The target is a DUF3572 domain-containing protein from Jannaschia.

Target sequence: MKQDDAEVIALNALAWIAGADLLDTFQSSTGVDRDTIRQAAQDPELLGAVLDFVMMDDDWVQGVCRAQSLRHETFLAARAALPGGQSPHWT

Starting minibinder: EEEEEEEEEDEELEEFIENQIDFVEETYERLERVALRRAAEAPGSGNDEDDIDDIIEVILILIELIIAFKERFDRILERIRERREREARQ

Computed backbone of the complex, before any changes:
């Protein structure tokens, strides 16, 4: 998976978070402020953090995948293609 | 010699783009409606200025998402165009 493709997935995951009214939770979990959230759309490291946040709850992962018509494996591949995502599945 | 995956990637990228366009249109319309609904539900008993700030923040995030999404789409479409041009030369 190319990084550009993964960035699209993460951008739409951030939009999903906003539509699900989870932005306050995202800020509390990641420690980023509102200006940084707006810049996240242009920063692959922050987009990776968006996917990390979604992965904290299986229901959120399922919601994002359903909304984007993605398989769970495709979602995980997107995280791996973004900066900081080199954590192979080992469990 | 490397494997030629160009045709499969083009089809997968086109399908991916179509799915993401559908998602973007639906999601951004929903975000606009959520922001407008929150503005309309601000009663006189609450802090109306706090509700307005929340609405502005959602709109600003939506604008940034649209800009970034368009930039990524342009790069993906350029990747498809470059591949088609290479095939036409060969």
């Amino acid at each position: 998976m190319k990084q550009d493709d993964a960035e699209v997935i993460a951008l739409n995951a951030l939009a999903w978070i906003a539509g699900a009214d989870l932005l306050d939770t995202f800020q509390s979990s990641t420690g980023v402020d509102r200006d940084t959230i707006r810049q996240a759309a242009q920063d692959p490291e922050l987009l990776g953090a968006v996917l990390d946040f979604v992965m904290m709850d299986d229901d959120w992962v399922q919601g994002v995948c359903r909304a984007q018509s993605l398989r769970h494996e495709t979602f995980l591949a997107a995280r791996a293609a973004l900066p900081g995502g080199q954590s192979p599945h080992w469990t | 010699e490397e494997e030629e995956e160009e045709e499969e990637e083009d089809e997968e990228l086109e399908e991916f783009i179509e799915n993401q366009i559908d998602f973007v249109e639906e999601t951004y319309e929903r975000l606009e409606r959520v922001a407008l609904r929150r503005a309309a539900e601000a009663p006189g008993s609450g802090n109306d200025e706090d509700d307005i700030d929340d609405i502005i923040e959602v709109i600003l995030i939506l604008i940034e998402l649209i800009i970034a999404f368009k930039e990524r789409f342009d790069r993906i479409l350029e990747r498809i165009r470059e591949r088609r041009e290479r095939e036409a030369r060969q």

All structures and binding effects here come from computation, not measurement.

Following F23M and R79I, the binder is predicted to bind the target more weakly. In the starting design, F23 on binder helix 1 rests against target N12, W16 and A67, while R79 on helix 2 pairs with target D5. The variant has no reliable pose, so the cost of giving up a ring and a charge can only be inferred. The starting design remains the incumbent.

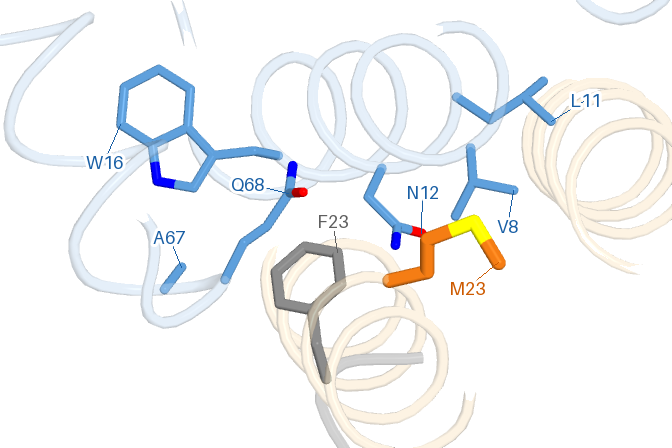
F23M overlaid on the earlier pose near target N12, W16 and A67, with the old side chain gray, the new one orange and target residues blue. Here and below, any dashes link polar atoms that lie close in one sampled model; a bond that most other predictions lack is treated as absent in the text.

I'd call Q20E, R38K, I61L and R75K a predicted loser for binding. In the incumbent, Q20 hydrogen-bonds to target N12 and Q68, I61 meets target I37 and R38, and the binder's R38 and R75 pair with target D21 and D4. Glutamate cannot donate hydrogen bonds as glutamine does, but with no trustworthy pose the cause stays open. All four are dropped.

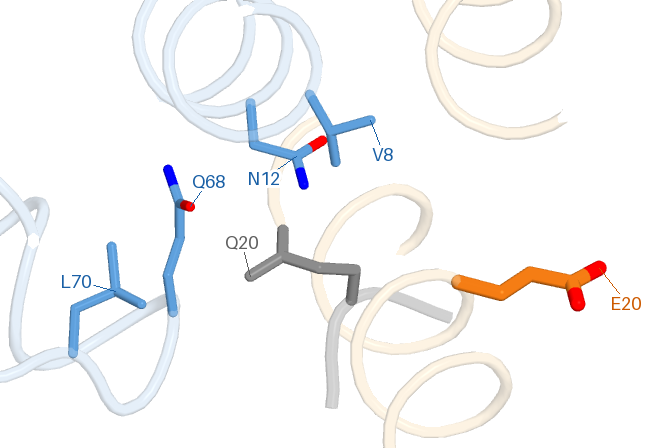
Q20E overlaid on the earlier pose near target V8, N12 and Q68.

Applied to the incumbent, L62A and F69V favor binding in the model. Both shrink side chains on helix 2, and the pose shifts. A62 meets target A18, where leucine had no stable contact, and V69 keeps only L11 of the target V8, L11 and N12 that phenylalanine covered. Less bulk may let the helix seat better. Both are kept.

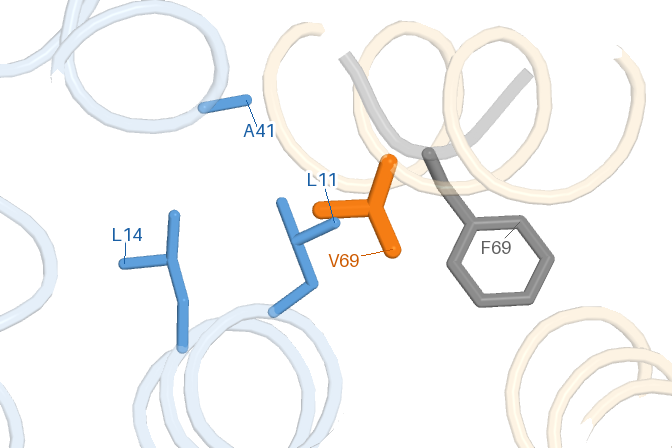
F69V near target L11, L14 and A41, with the old binder overlaid on the new pose.

Introduce F16R and I61F and what you get is a predicted improvement in binding. On helix 2, isoleucine touched target R34 and R38; F61 adds target L23 and I37, a greasy surface suited to a broad ring. On helix 1, R16 retains target V8 but gives up I9 and L70. The contacts point toward F61, though neither is tested alone. Both carry forward.

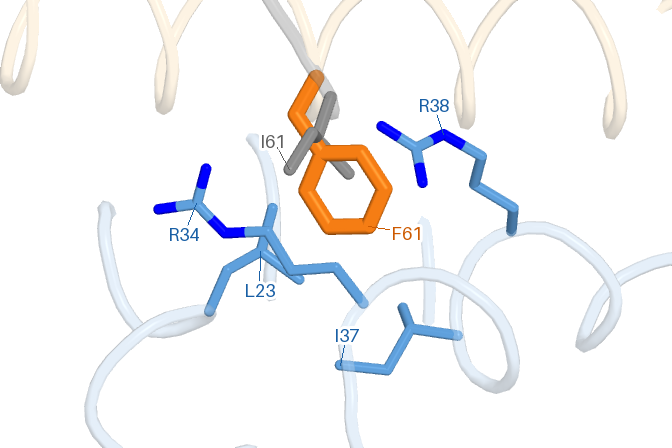
I61F with target L23, R34, I37 and R38.

The variant with F23H and L65A is predicted to bind about as strongly as the incumbent. F23 covered target N12, A15, W16 and A67, whereas H23 only grazes A67. A65 keeps target I37 but loses L23 and R38. New contacts from binder E6 and F61 may compensate, but the tie is not well explained. Neither is kept.

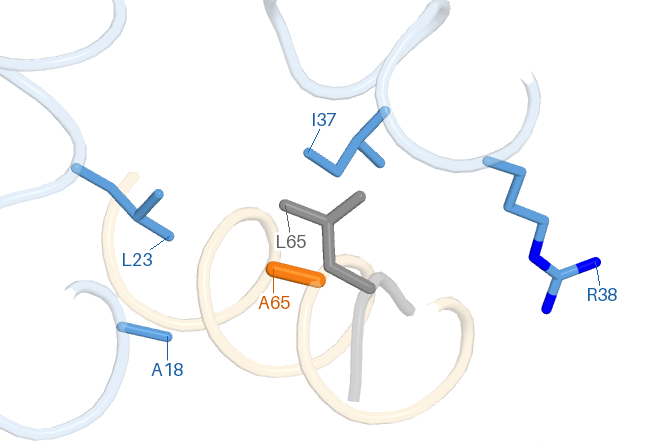
L65A with target A18, L23, I37 and R38.

Following Q20T and F73L, the binder is expected to bind more strongly. T20 on helix 1 preserves the hydrogen bond to target N12 while leaving Q68, and L73 on helix 2 meets target V8 and L11 as phenylalanine did. Binder R16 picks up target I9, and binder L65 picks up L14, suggesting that smaller side chains allow a closer fit. This becomes the incumbent.

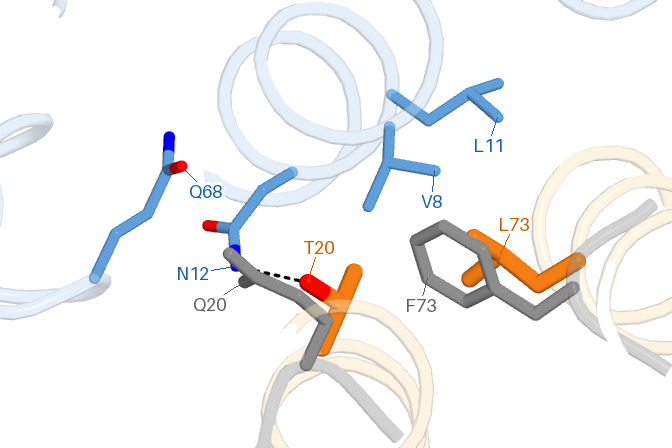
Q20T and F73L with target V8, L11, N12 and Q68.

I'd call R16M and T20S a heavy loser for predicted binding. In the incumbent, R16 forms a salt bridge with target D5 and lies along V8 and I9; uncharged M16 only touches D5 and V8. S20 loses the hydrogen bond to target N12, perhaps because threonine's methyl helps orient the hydroxyl. Either polar loss could matter, and both substitutions are discarded.

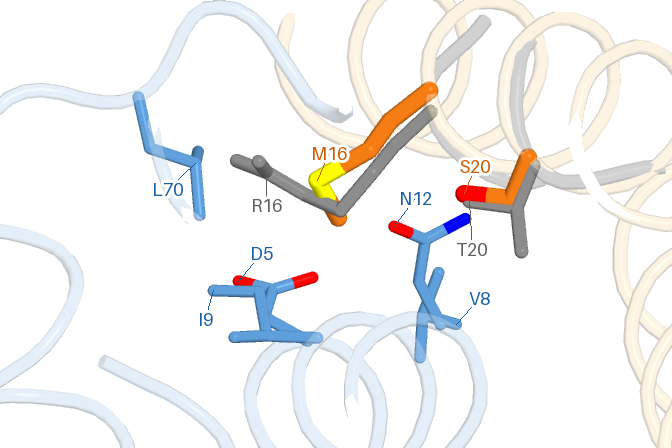
R16M and T20S with target D5, V8, I9 and N12.

Applied to the incumbent, L31R and L65F strongly disfavor computed binding. Leucine 31 on helix 1 hardly reached the target, and R31 gains a salt bridge to target D21. F65 adds target F26 to leucine's L14, L23 and I37. However, binder F61 comes off target I37 and R38, and binder A62 leaves A18, so the added ring probably crowds its neighbors. The incumbent stands.

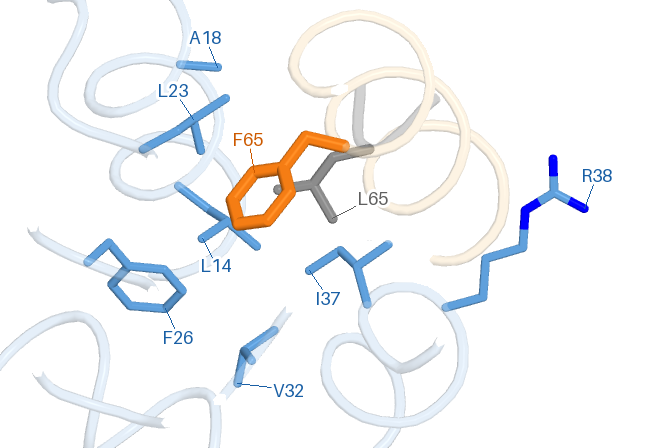
L65F with target L14, L23, F26 and I37.

Introduce F23Y, L65F and R72K and the model gives a decline in binding. Y23 loses contact with target N12, and K72 on helix 2 loses arginine's salt bridge to target E7. F65 reaches target F26 and V32, but binder F61 again leaves target I37 and R38. The repetition supports crowding at position 65. None is retained.

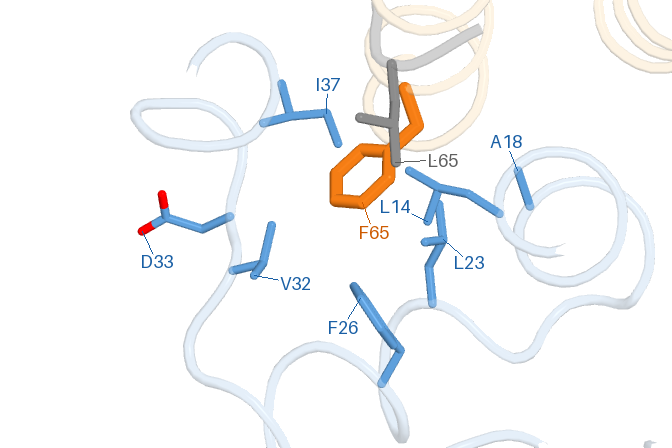
L65F with target L14, L23, F26, V32 and I37.

With R38H, I63M and L65I, the variant is predicted to bind more strongly than the incumbent. Binder positions 38 and 63 have no lasting target contact before or after. I65 holds leucine's contacts with target L14, L23 and I37 and adds R38, while binder L31 settles onto target G19. A compact, branched side chain plausibly fits here, although it is not isolated. All three carry forward.

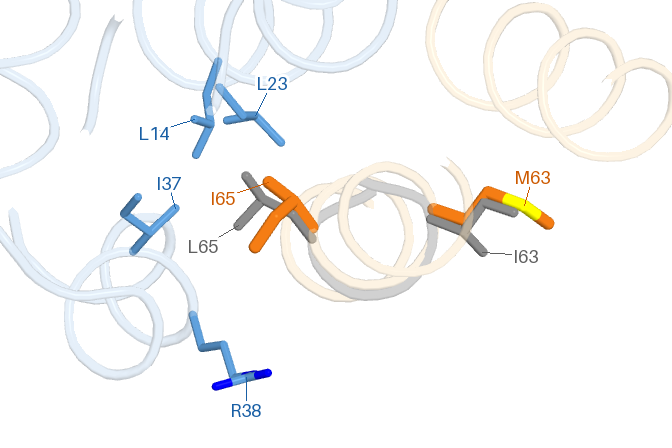
L65I and I63M with target L14, L23, I37 and R38.

Following L31I and R72Y, predicted binding is weaker. I31 touches target G19 just as leucine did. Y72 keeps target L11 and A41 and adds Q42, but cannot form the salt bridge to E7; binder R79 also loses its pairing with target D4. Giving up both charge pairs may explain the decline. The incumbent is unchanged.

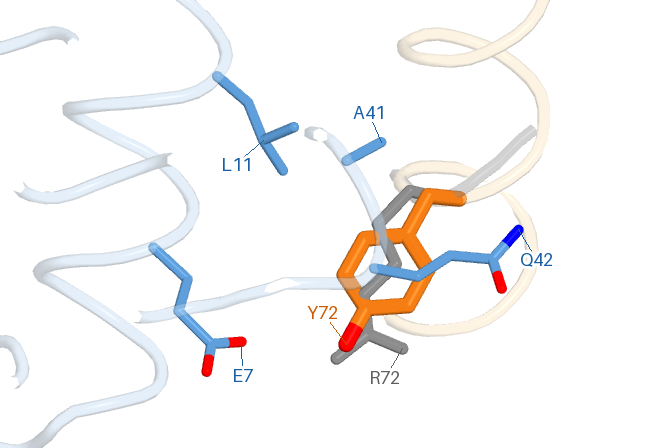
R72Y with target E7, L11, A41 and Q42.

I'd call E6K, E64D and R72K neutral for predicted binding. Position 6 on helix 1 goes from brushing target K2 to no stable contact. D64 on helix 2 keeps the salt bridge to target R38, with less packing. K72 stays on target L11 and A41 without pairing with E7, so that bridge alone appears dispensable. None is adopted.

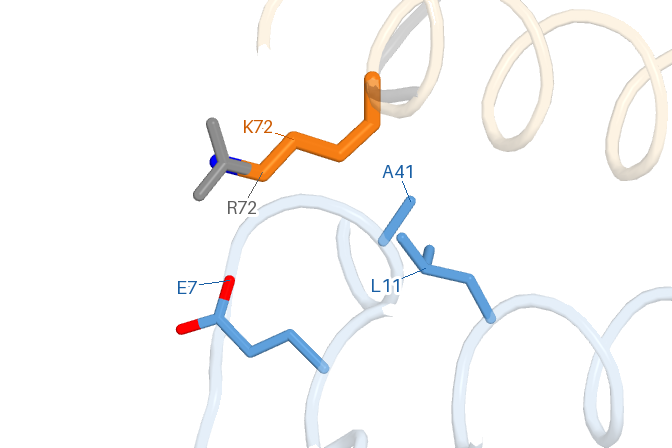
R72K with target E7, L11 and A41.

Applied to the incumbent, E9Y, I17F and T27F, all on helix 1, sharply disfavor modelled binding. Y9 trades a salt bridge with target K2 for a hydrogen bond to D5. F17 loses isoleucine's contact with target V8, and F27 presses on target A18 and G19 where threonine made only glancing contact. Binder R16 loses target D5 and V8, suggesting that the rings push the helix out of place. All are dropped.

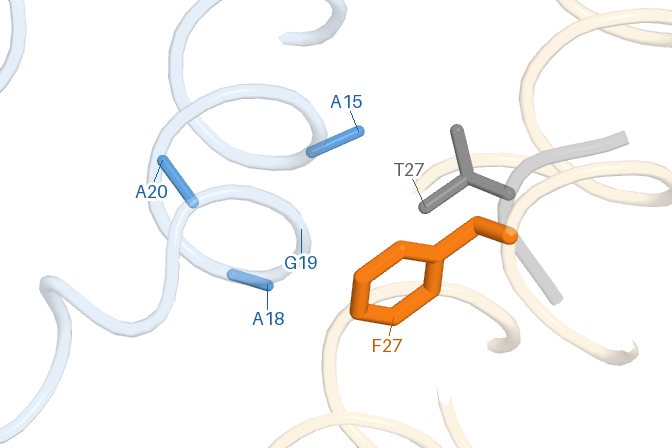
T27F with target A15, A18 and G19.

Introduce I17M, E57Q and I66F and what you get is a large predicted decline in binding. M17 still meets target V8, but neutral Q57 on helix 2 loses the salt bridge to target R34. F66 faces target A15 and A18 as isoleucine did, while binder R30 and L31 both come off target G19. The ring may act as a wedge on this shallow surface, compounding the lost charge. The incumbent stays.

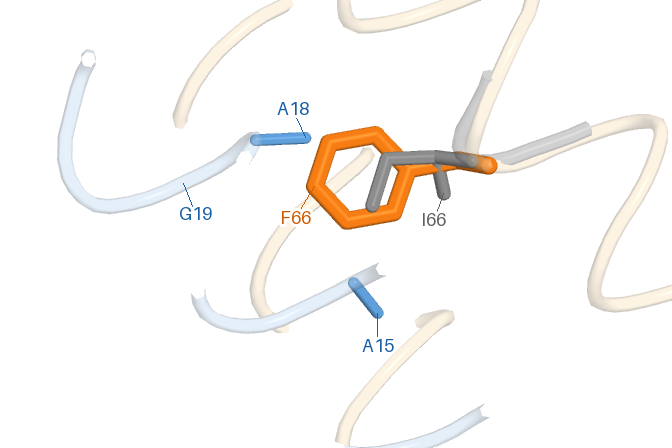
I66F with target A15, A18 and G19.

The variant with E6Q and E64L is computed to bind about as strongly as the incumbent. Q6 turns a faint contact with target K2 into a hydrogen bond, while L64 gives up both packing and a salt bridge with target R38. The effects may cancel, or both positions may matter little. Neither is kept.

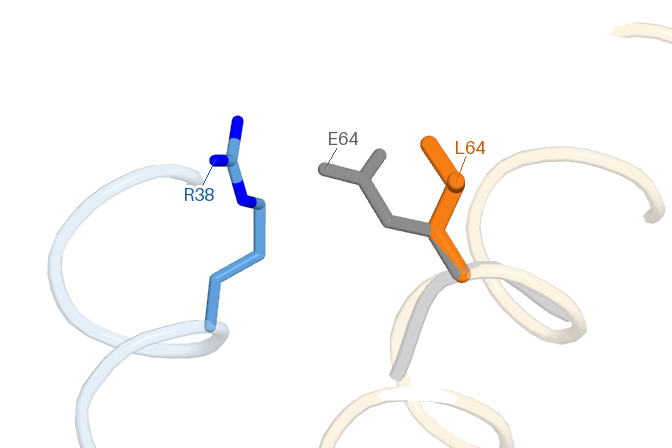
E64L with target R38.

Following E6K and I66M, the binder is predicted to bind about as strongly as before. K6 again finds no lasting partner. M66 keeps target A15 and releases A18, which binder I65 picks up. A flexible chain seems to be accommodated here more easily than a rigid ring. The incumbent is retained.

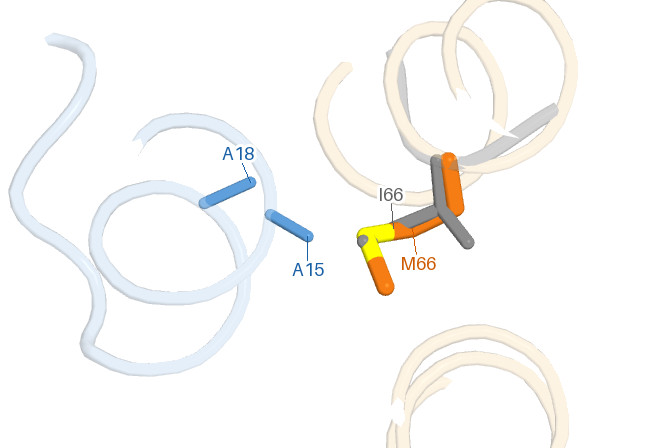
I66M with target A15 and A18.

I'd call D22A, E49N, V58R and I80T a predicted winner for binding. Binder positions 22, 49 and 80 make no stable target contact in either form. On helix 2, V58 only skimmed target D21 and D24, whereas the long, positive R58 forms a salt bridge with D21 in a target loop. That is the likeliest reason, though removing two acids could also help against an acidic target. All four are kept.

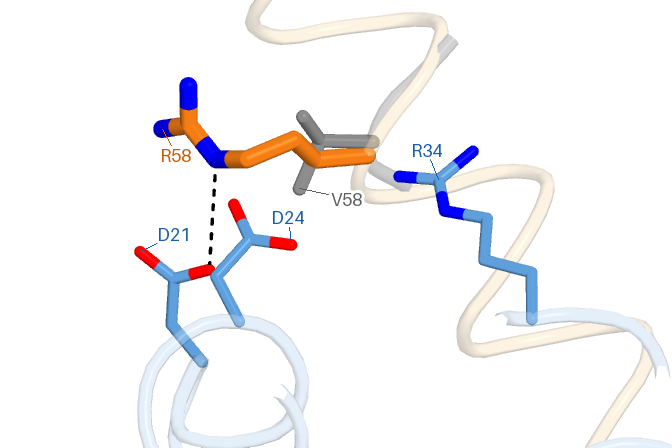
V58R with target D21, D24 and R34.

Applied to the incumbent, T27I, E57D and A68L are binding-neutral in the model. I27 firms up a faint contact with target A15, D57 preserves the salt bridge to target R34, and L68 on helix 2 rests on target R38, which alanine scarcely reached. Binder F23 loses target A15 and binder L31 loses G19, perhaps offsetting the gains. These are not adopted.

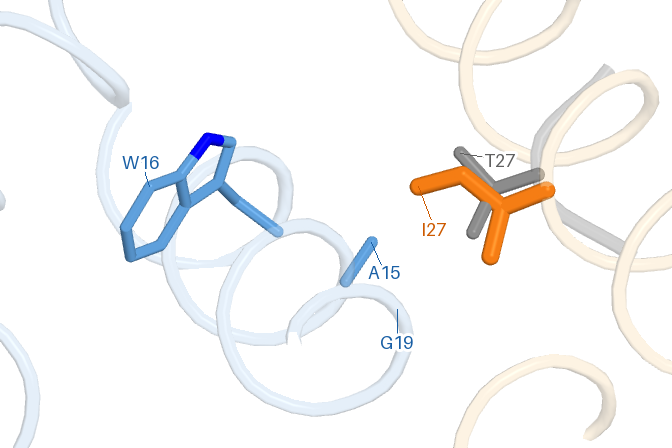
T27I with target A15, W16 and G19.

The best design overall, predicted to bind far better than the start and with a confidently modelled interface, carries F16R, Q20T, D22A, R38H, E49N, V58R, I61F, L62A, I63M, L65I, F69V, F73L and I80T.

Final sequence: EEEEEEEEEDEELEERIENTIAFVEETYERLERVALRHAAEAPGSGNDNDDIDDIIERILFAMEIIIAVKERLDRILERTRERREREARQ

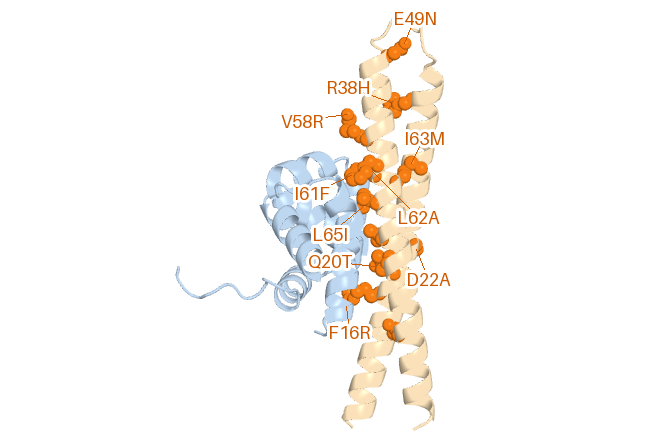
The whole final complex, with the target pale blue, the binder pale orange and side chains that differ from the start as orange spheres.

The predictions favor a hydrophobic face on binder helix 2 with carefully sized side chains. A ring suits position 61, over target L23, R34, I37 and R38. Its neighbors do well smaller: alanine at 62 and isoleucine at 66 against target A18 and A15, isoleucine at 65 against target L14, L23 and I37, and valine at 69 and leucine at 73 against target L11.

On helix 1, the predictions favor arginine at 16 for target D5, isoleucine at 17 for target V8, and threonine at 20 for the hydrogen bond to target N12. Phenylalanine at 23 covers target W16, although a variant with histidine there ties. Around the edge, the favored design matches charges, with binder R58 facing target D21, an acid at 57 facing target R34, binder E9 facing target K2, and binder R79 facing target D4. The salt bridges from binder 64 and 72 look more negotiable.

The main thing the predictions argue against is extra aromatic bulk at binder 17, 27, 65 and 66, where rings accompany lost contacts nearby, along with giving up the polar contacts at 16 and 20 together. Because every variant combines substitutions, each of these positional preferences remains an inference.